The target is a type II toxin-antitoxin system RelE/ParE family toxin from Alphaproteobacteria, possibly a single domain of it.

Target sequence: MLELVITKPAERHLEAIAAWTIKHWGQAQLETYKGGLENALVALMNNPHIGQNASDVRIGYRKYFIQDYWIYYEVTREAVIVHAFLHGRQNPSEHL

Starting binder sequence: MKKPIRFLANGKEFTVKSKKEQIDVMMKDGGETQLLQKDKEVAEDFLKIFFDYIELRAKEKLNQ

A model of the two together, with the target as the first chain:
């Protein structure tokens, strides 16, 4: 299992997602998103190649879709480095 | 009750302890000494604590 690194931009994306979800969809939906994101991140730490190539956004990037969001990340020998959580409607080139 | 979890973010090392109703977050920056975690294999517990911290931050912003 690889180590997990969450960058500061990715952390800020999660804060925004949580705030938006509570405000518009409520706590129960936030709990659902938290569970899905936890499972997705554990899955990536176990096998980071389950995601798709995202080199069109940035060389070396991969992406994984979960519950309306793309997780953008890269892989080293020791870690999965998460750079962003972006809604499926967002343009990654504008946010990465 | 929960074991402390260590994670890396933005090149900085964090240790998170859950005590009753408090979450203590410790950051290693430069030459400071670590009060280290015991169980690196509890990734699910680490992520739960991390997402609870994110939720707290989000709720603070909603109250502003």
């Amino acid at each position: 299992m690889l180590e997990l690194v969450i960058t500061k931009p990715a952390e800020r994306h999660l804060e925004a997602i949580a705030a938006w979800t509570i405000k518009h969809w409520g706590q129960a939906q936030l709990e659902t998103y938290k569970g899905g994101l936890e499972n997705a991140l554990v899955a990536l730490m176990n096998n980071p190649h389950i995601g798709q190539n995202a080199s069109d956004v940035r060389i070396g990037y991969r992406k994984y879709f979960i519950q309306d969001y793309w997780i953008y990340y890269e892989v080293t020998r020791e870690a999965v480095i998460v750079h962003a959580f972006l809604h499926g409607r967002q343009n990654p080139s504008e946010h990465l | 009750m929960k074991k402390p979890i260590r994670f890396l973010a933005n090149g900085k090392e964090f240790t998170v302890k859950s005590k009753k109703e408090q979450i203590d977050v410790m950051m290693k920056d430069g030459g400071e000494t670590q009060l280290l975690q015991k169980d690196k294999e509890v990734a699910e517990d680490f992520l739960k604590i991390f997402f609870d911290y994110i939720e707290l931050r989000a709720k603070e912003k909603l109250n502003q």

All structures and outcomes here are model predictions, and none has been tested experimentally.

With methionine in place of Phe51, in its second helix, the binder is predicted to bind as strongly as before. The ring packs against target Leu14, Lys34, Leu37, Glu38 and Leu41, whereas methionine reaches only Lys34 and Glu38. The binder shifts, and new contacts may compensate: its Leu47 meets target Leu4, and its Tyr53 hydrogen-bonds to target Glu11. The starting design remains the running best.

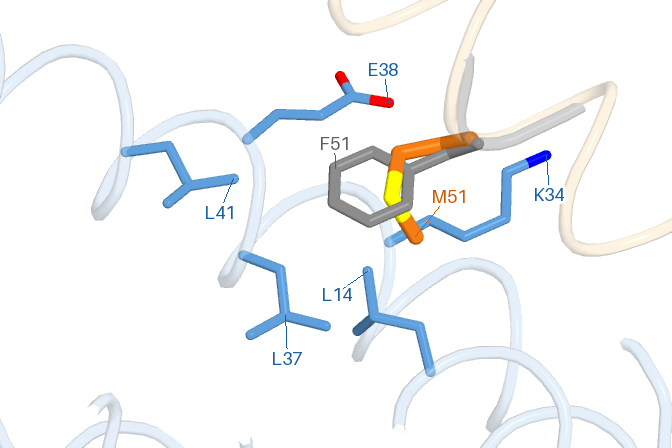
Methionine in place of Phe51 near target Leu14, Lys34, Leu37, Glu38 and Leu41, with the old side chain gray, the new one orange and target residues blue. The close-ups each come from a single predicted structure, whose polar contacts are dashed; the discussion ignores those that don't recur across predictions.

The variant with histidine in place of Phe51 is expected to bind less avidly than the running best. The model cannot place it reliably. Histidine keeps a ring but adds polar nitrogens, probably a poor match for the target's leucines.

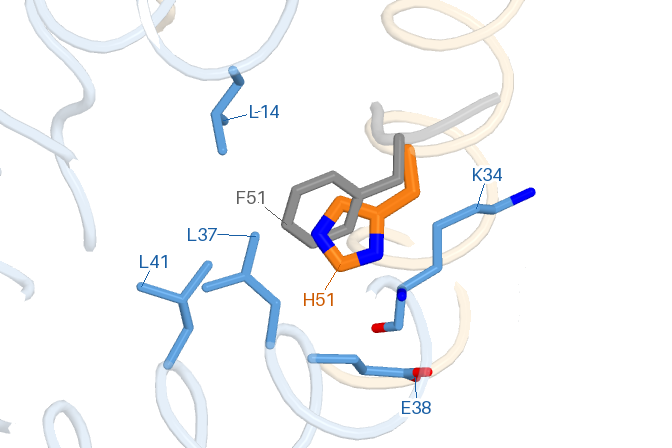
Histidine in place of Phe51, with target Leu14, Leu37 and Leu41.

Against the running best, the variant with glutamate in place of Phe51 loses on predicted affinity. Its position is also uncertain. Burying a carboxylate among leucines, close to target Glu38, would be costly.

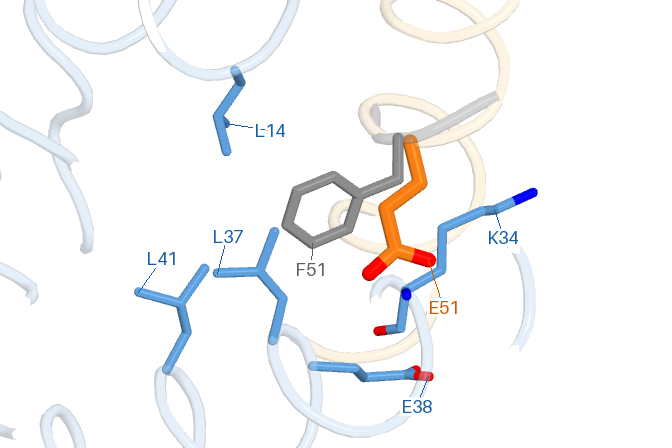
Glutamate in place of Phe51, with target Leu14, Leu37, Glu38 and Leu41.

In this model, arginine in place of Glu55, further along the helix, appears to leave the binder worse at binding. The glutamate hydrogen-bonds to target Gln27, lies against Leu30 and forms a salt bridge with Lys34, despite the nearby Glu31. No dependable arrangement emerges for arginine, but losing that bridge may outweigh any attraction to Glu31.

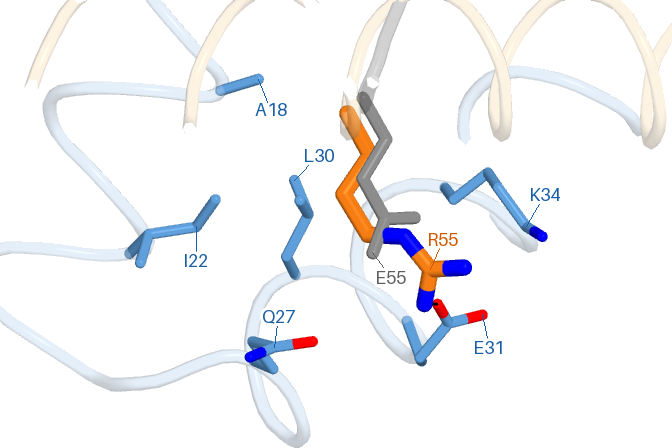
Arginine in place of Glu55, with target Gln27, Leu30, Glu31 and Lys34.

With alanine in place of Leu47, serine in place of Asp52 and methionine in place of Ile54, all in the second helix, predicted binding is weaker. Originally, the leucine contacts target Glu38 and Leu41, the aspartate pairs with Lys34, and the isoleucine rests on Glu11, Leu14 and Glu15. The variant's placement is unresolved, and no single mutation can be blamed.

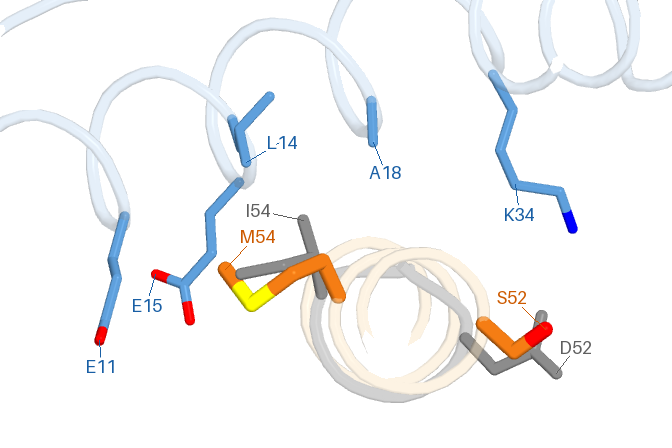
Methionine in place of Ile54 and serine in place of Asp52, with target Glu11, Leu14, Glu15 and Lys34.

The variant with arginine in place of Lys48, in the same helix, is predicted to bind about as well as the running best. Both side chains are positive and only graze target Glu38, so little changes. Lysine stays.

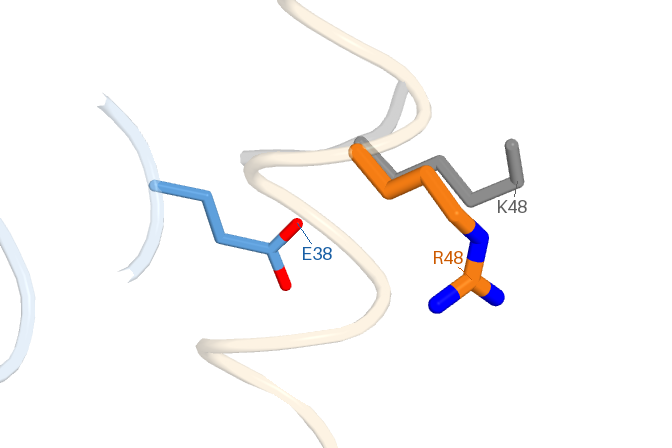
Arginine in place of Lys48, with target Glu38.

Against the running best, the variant with glutamine in place of Phe51 loses heavily on predicted affinity. It has no well-defined position on the target. Glutamine is uncharged and similar in size to methionine, which suggests that polarity is what the target's leucine patch rejects.

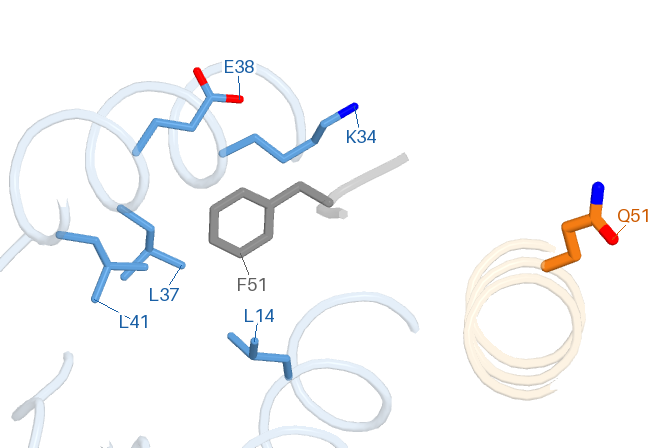
Glutamine in place of Phe51, laid onto the earlier design's pose, with target Leu14, Leu37 and Leu41.

In this model, aspartate in place of Glu55 appears to leave the binder worse at binding. The charge survives, but the shorter side chain may fail to reach target Gln27 and Leu30. The complex is too uncertain to confirm this.

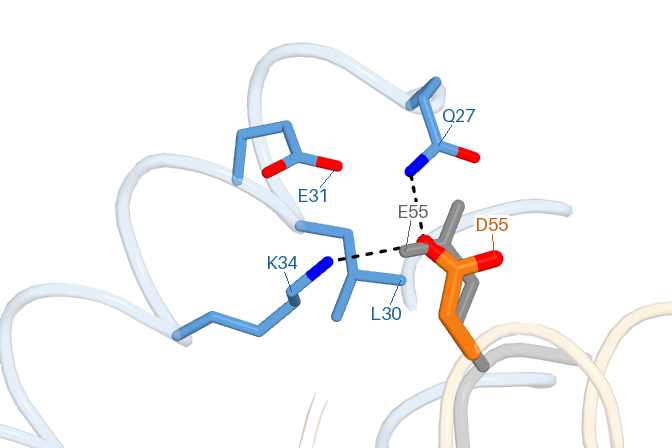
Aspartate in place of Glu55, with target Gln27, Leu30, Glu31 and Lys34.

With isoleucine in place of Phe50, also in the second helix, the binder is expected to bind as strongly as before. The ring covers target Ile6 and Leu14, while isoleucine makes no lasting contact and the binder shifts. The contacts do not explain the tie, and the starting design stands.

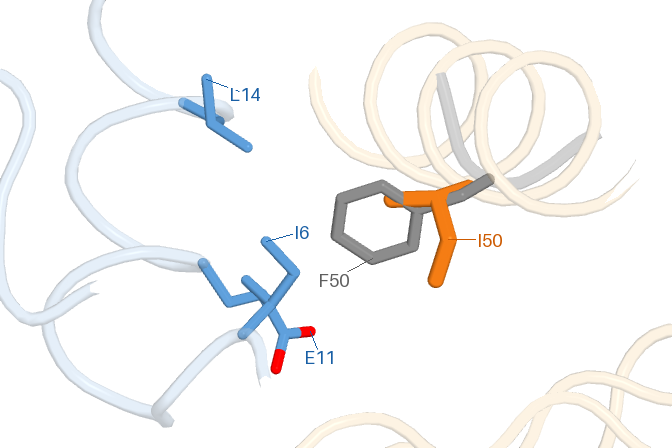
Isoleucine in place of Phe50, with target Ile6, Glu11 and Leu14.

The variant with glutamate in place of Lys40, lysine in place of Glu44 and asparagine in place of Asp52 is expected to bind far more avidly than the running best. All lie in the second helix. Lys40 has no steady partner, whereas Glu40 packs against target Met1 and Val42 and hydrogen-bonds to Asn46. Lys44 rests on Val42, which Glu44 only brushes, and Asn52 holds target Lys34 by a hydrogen bond instead of a salt bridge. Binder Ala43 also gains target Met45, and binder Tyr53 hydrogen-bonds to Glu11. Broader contact plausibly explains the gain, though the mutations cannot be credited separately. This becomes the running best.

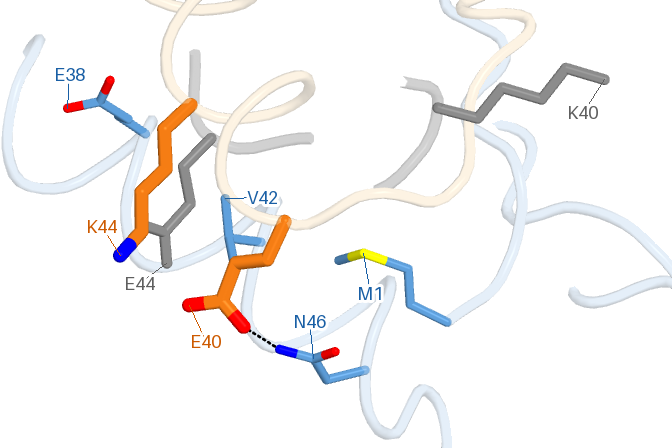
Glutamate in place of Lys40 and lysine in place of Glu44, with the old binder laid onto the new pose near target Met1, Glu38, Val42 and Asn46.

Against the running best, the variant with asparagine in place of Glu32, in a binder loop, wins by a wide margin on predicted affinity. Glutamate lies against target Thr7, while asparagine hydrogen-bonds to the backbone of Lys8. Binder Leu47 also picks up target Leu4. A smaller, neutral residue may fit better beside the target's strand. The mutation is carried forward.

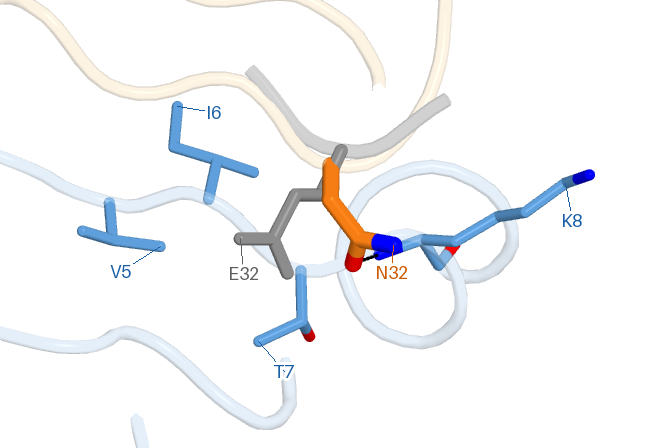
Asparagine in place of Glu32, with target Val5, Ile6, Thr7 and Lys8.

In this model, phenylalanine in place of Leu36, phenylalanine in place of Tyr53 and lysine in place of Arg57 appear to leave the binder much worse at binding. Loop position 36 skims target Glu3 either way. In the second helix, Phe53 lacks the hydroxyl that bonds to target Glu11, and Lys57 still touches Glu15 but loses arginine's salt bridges to both glutamates. Binder Lys38 also leaves target Met1. The lost polar bonds are a likely cause, though no mutation is isolated.

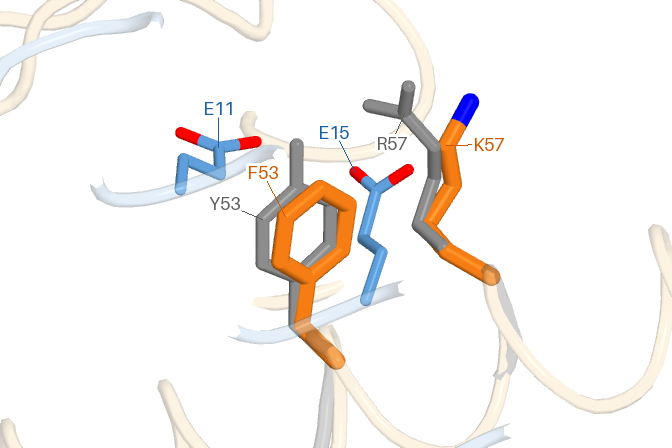
Lysine in place of Arg57 and phenylalanine in place of Tyr53, with target Glu11 and Glu15.

With glutamine in place of Lys44, tyrosine in place of Phe50 and arginine in place of Tyr53, the binder is predicted to bind far more weakly. Gln44 loosens the contact with target Val42. Tyr50 keeps Ile6 but trades Leu14 for packing and a hydrogen bond with Glu11. Arg53 replaces tyrosine's hydrogen bond and packing on Glu11 with a salt bridge. The new polar bonds may not repay the lost packing.

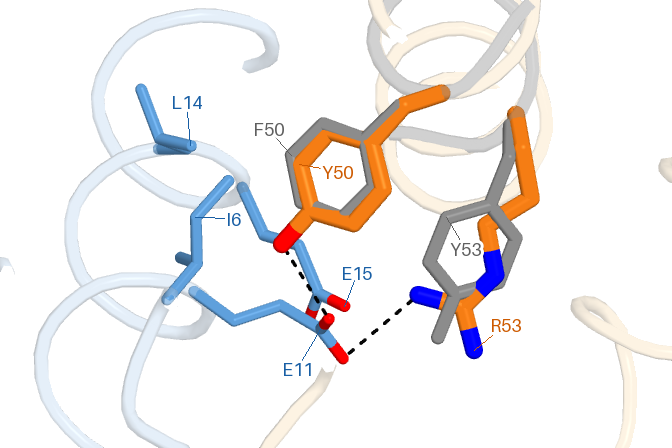
Tyrosine in place of Phe50 and arginine in place of Tyr53, with target Ile6, Glu11, Leu14 and Glu15.

The variant with valine in place of Asn32 is expected to bind about as well as the running best. Valine gives up the hydrogen bond to target Lys8 and only lightly touches Val5 through Lys8. The earlier gain may therefore owe more to removing glutamate than to that bond. Asparagine stays.

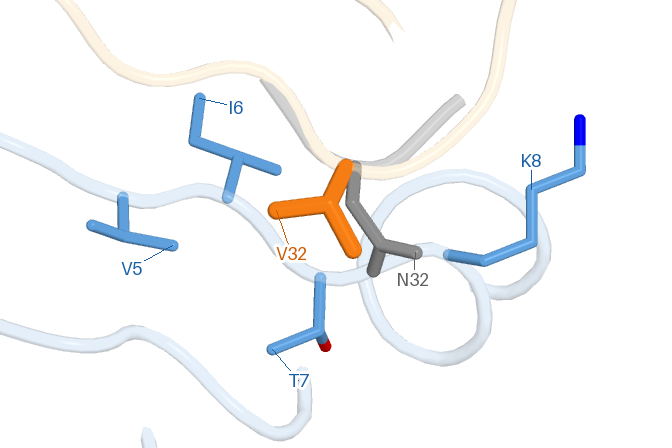
Valine in place of Asn32, with target Val5, Ile6, Thr7 and Lys8.

Against the running best, the variant with phenylalanine in place of Lys44 loses on predicted affinity. The ring keeps target Val42 and adds Glu38 and Asn39, but binder Leu47 loses target Leu4. A rigid, uncharged ring may suit this partly acidic surface poorly, despite covering more of it.

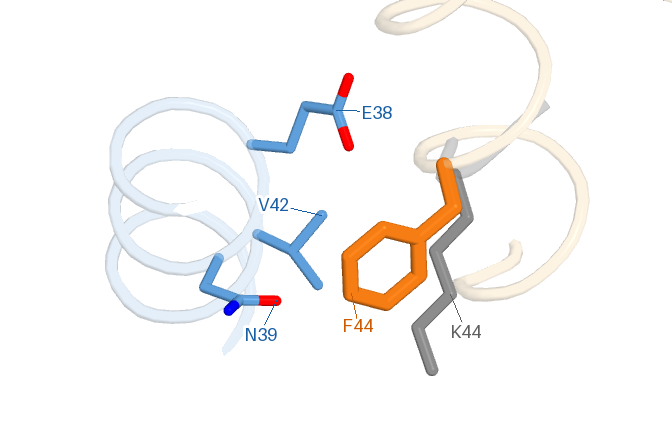
Phenylalanine in place of Lys44, with target Glu38, Asn39 and Val42.

In this model, tyrosine in place of Gly31, in the loop, appears to leave the binder no better or worse at binding. Glycine scarcely meets target Lys8 and Glu11. Tyrosine packs on both, its backbone hydrogen-bonds to Glu11, and binder Phe50 reaches Glu11 too. Why this brings no gain is unclear, and glycine stays.

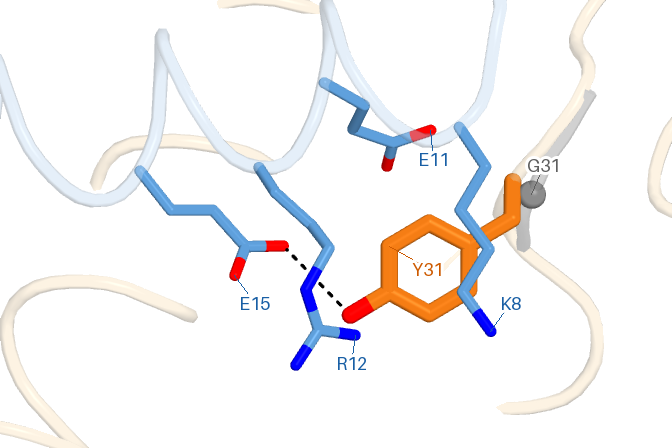
Tyrosine in place of Gly31, with target Lys8, Glu11, Arg12 and Glu15.

With tyrosine in place of Leu35, isoleucine in place of Leu47 and valine in place of Phe51, predicted binding is much weaker. Position 35, in the binder's third strand, loses its backbone pairing with target Leu4. Ile47 keeps Leu4 and Leu41 and adds Glu38, but Val51 retains only Lys34 and Leu37. Binder Lys48 gains target Glu38, while binder Lys38 leaves Met1 and Glu3, and Glu40 loses its bond to Asn46. Both the broken pairing and the smaller side chain at 51 could contribute.

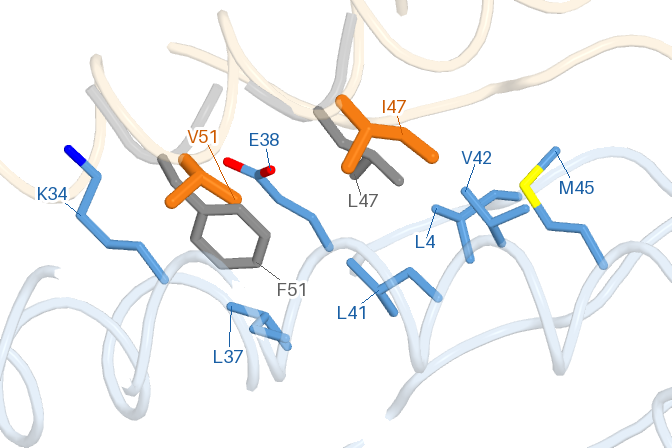
Isoleucine in place of Leu47 and valine in place of Phe51, with target Leu4, Lys34, Leu37, Glu38 and Leu41.

The variant with phenylalanine in place of Thr33, in the third strand, is predicted to bind more avidly than the running best. Either residue pairs with target Ile6 through the backbone, and binder Gly31 now gains a backbone hydrogen bond to Glu11. That bond accompanies a tie in the Tyr31 variant, so contacts alone do not explain the gain. This becomes the running best.

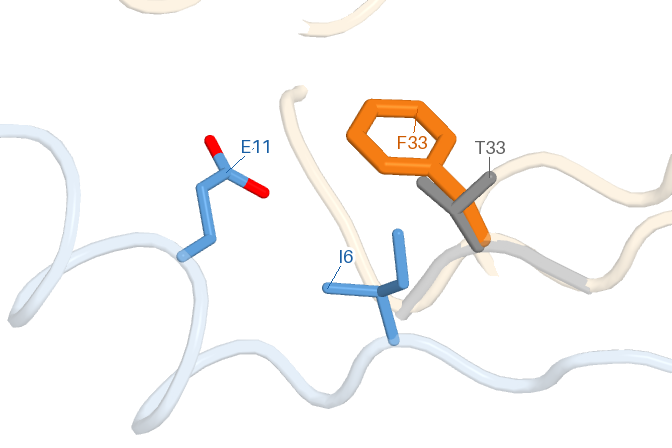
Phenylalanine in place of Thr33, with target Ile6 and Glu11.

Against the running best, the variant with arginine in place of Lys44, isoleucine in place of Leu47 and aspartate in place of Glu55 ties on predicted affinity. Arg44 keeps target Val42 and adds a salt bridge to Glu38 and a hydrogen bond to Asn39. Ile47 and Lys48 also pack on Glu38. Asp55 keeps the bridge to target Lys34 but loses Gln27 and Leu30. Binder Phe51 slips off Leu14 and Leu41, and Asn52 releases Lys34. Gains and losses may cancel, and the mutations are not kept.

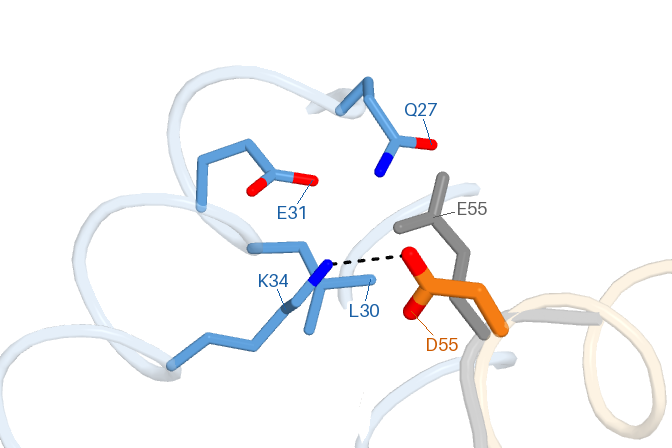
Aspartate in place of Glu55, with target Gln27, Leu30, Glu31 and Lys34.

The best design overall carries Asn32, Phe33, Glu40, Lys44 and Asn52. Its interface is confidently modelled, and it is predicted to bind far better than the start.

Final binder sequence: MKKPIRFLANGKEFTVKSKKEQIDVMMKDGGNFQLLQKDEEVAKDFLKIFFNYIELRAKEKLNQ

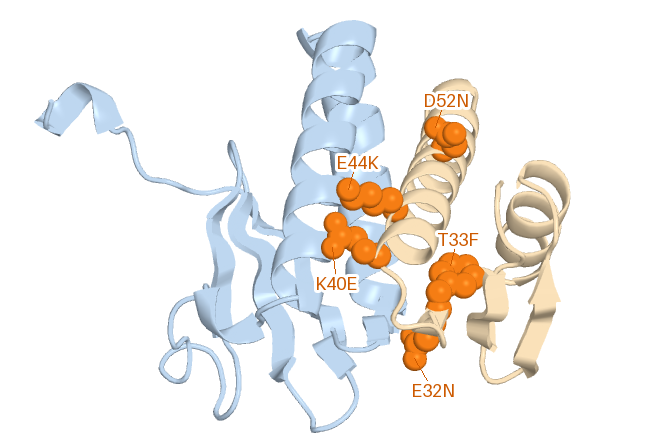
The final complex, with the target pale blue, the binder pale orange and side chains that differ from the start as orange spheres.

The predictions favor a binder that pairs a strand with target Leu4 and Ile6, through positions 35 and 33, and lays a helix across the target's leucines. They favor a large nonpolar side chain at binder position 51, phenylalanine or methionine, flanked in the best design by Leu47, Phe50 and Ile54. Phenylalanine is preferred to threonine at 33, and a small neutral residue to glutamate at 32.

Around this core, they favor binder Glu55 for target Gln27 and Lys34 and, on evidence from combined mutations, Tyr53 and Arg57 for target Glu11 and Glu15, and Glu40, Lys44 and Asn52 as a set. They argue against polar residues at 51, reversing the charge at 55 or shortening that side chain on its own, phenylalanine at 44, and probably any disruption of the strand pairing.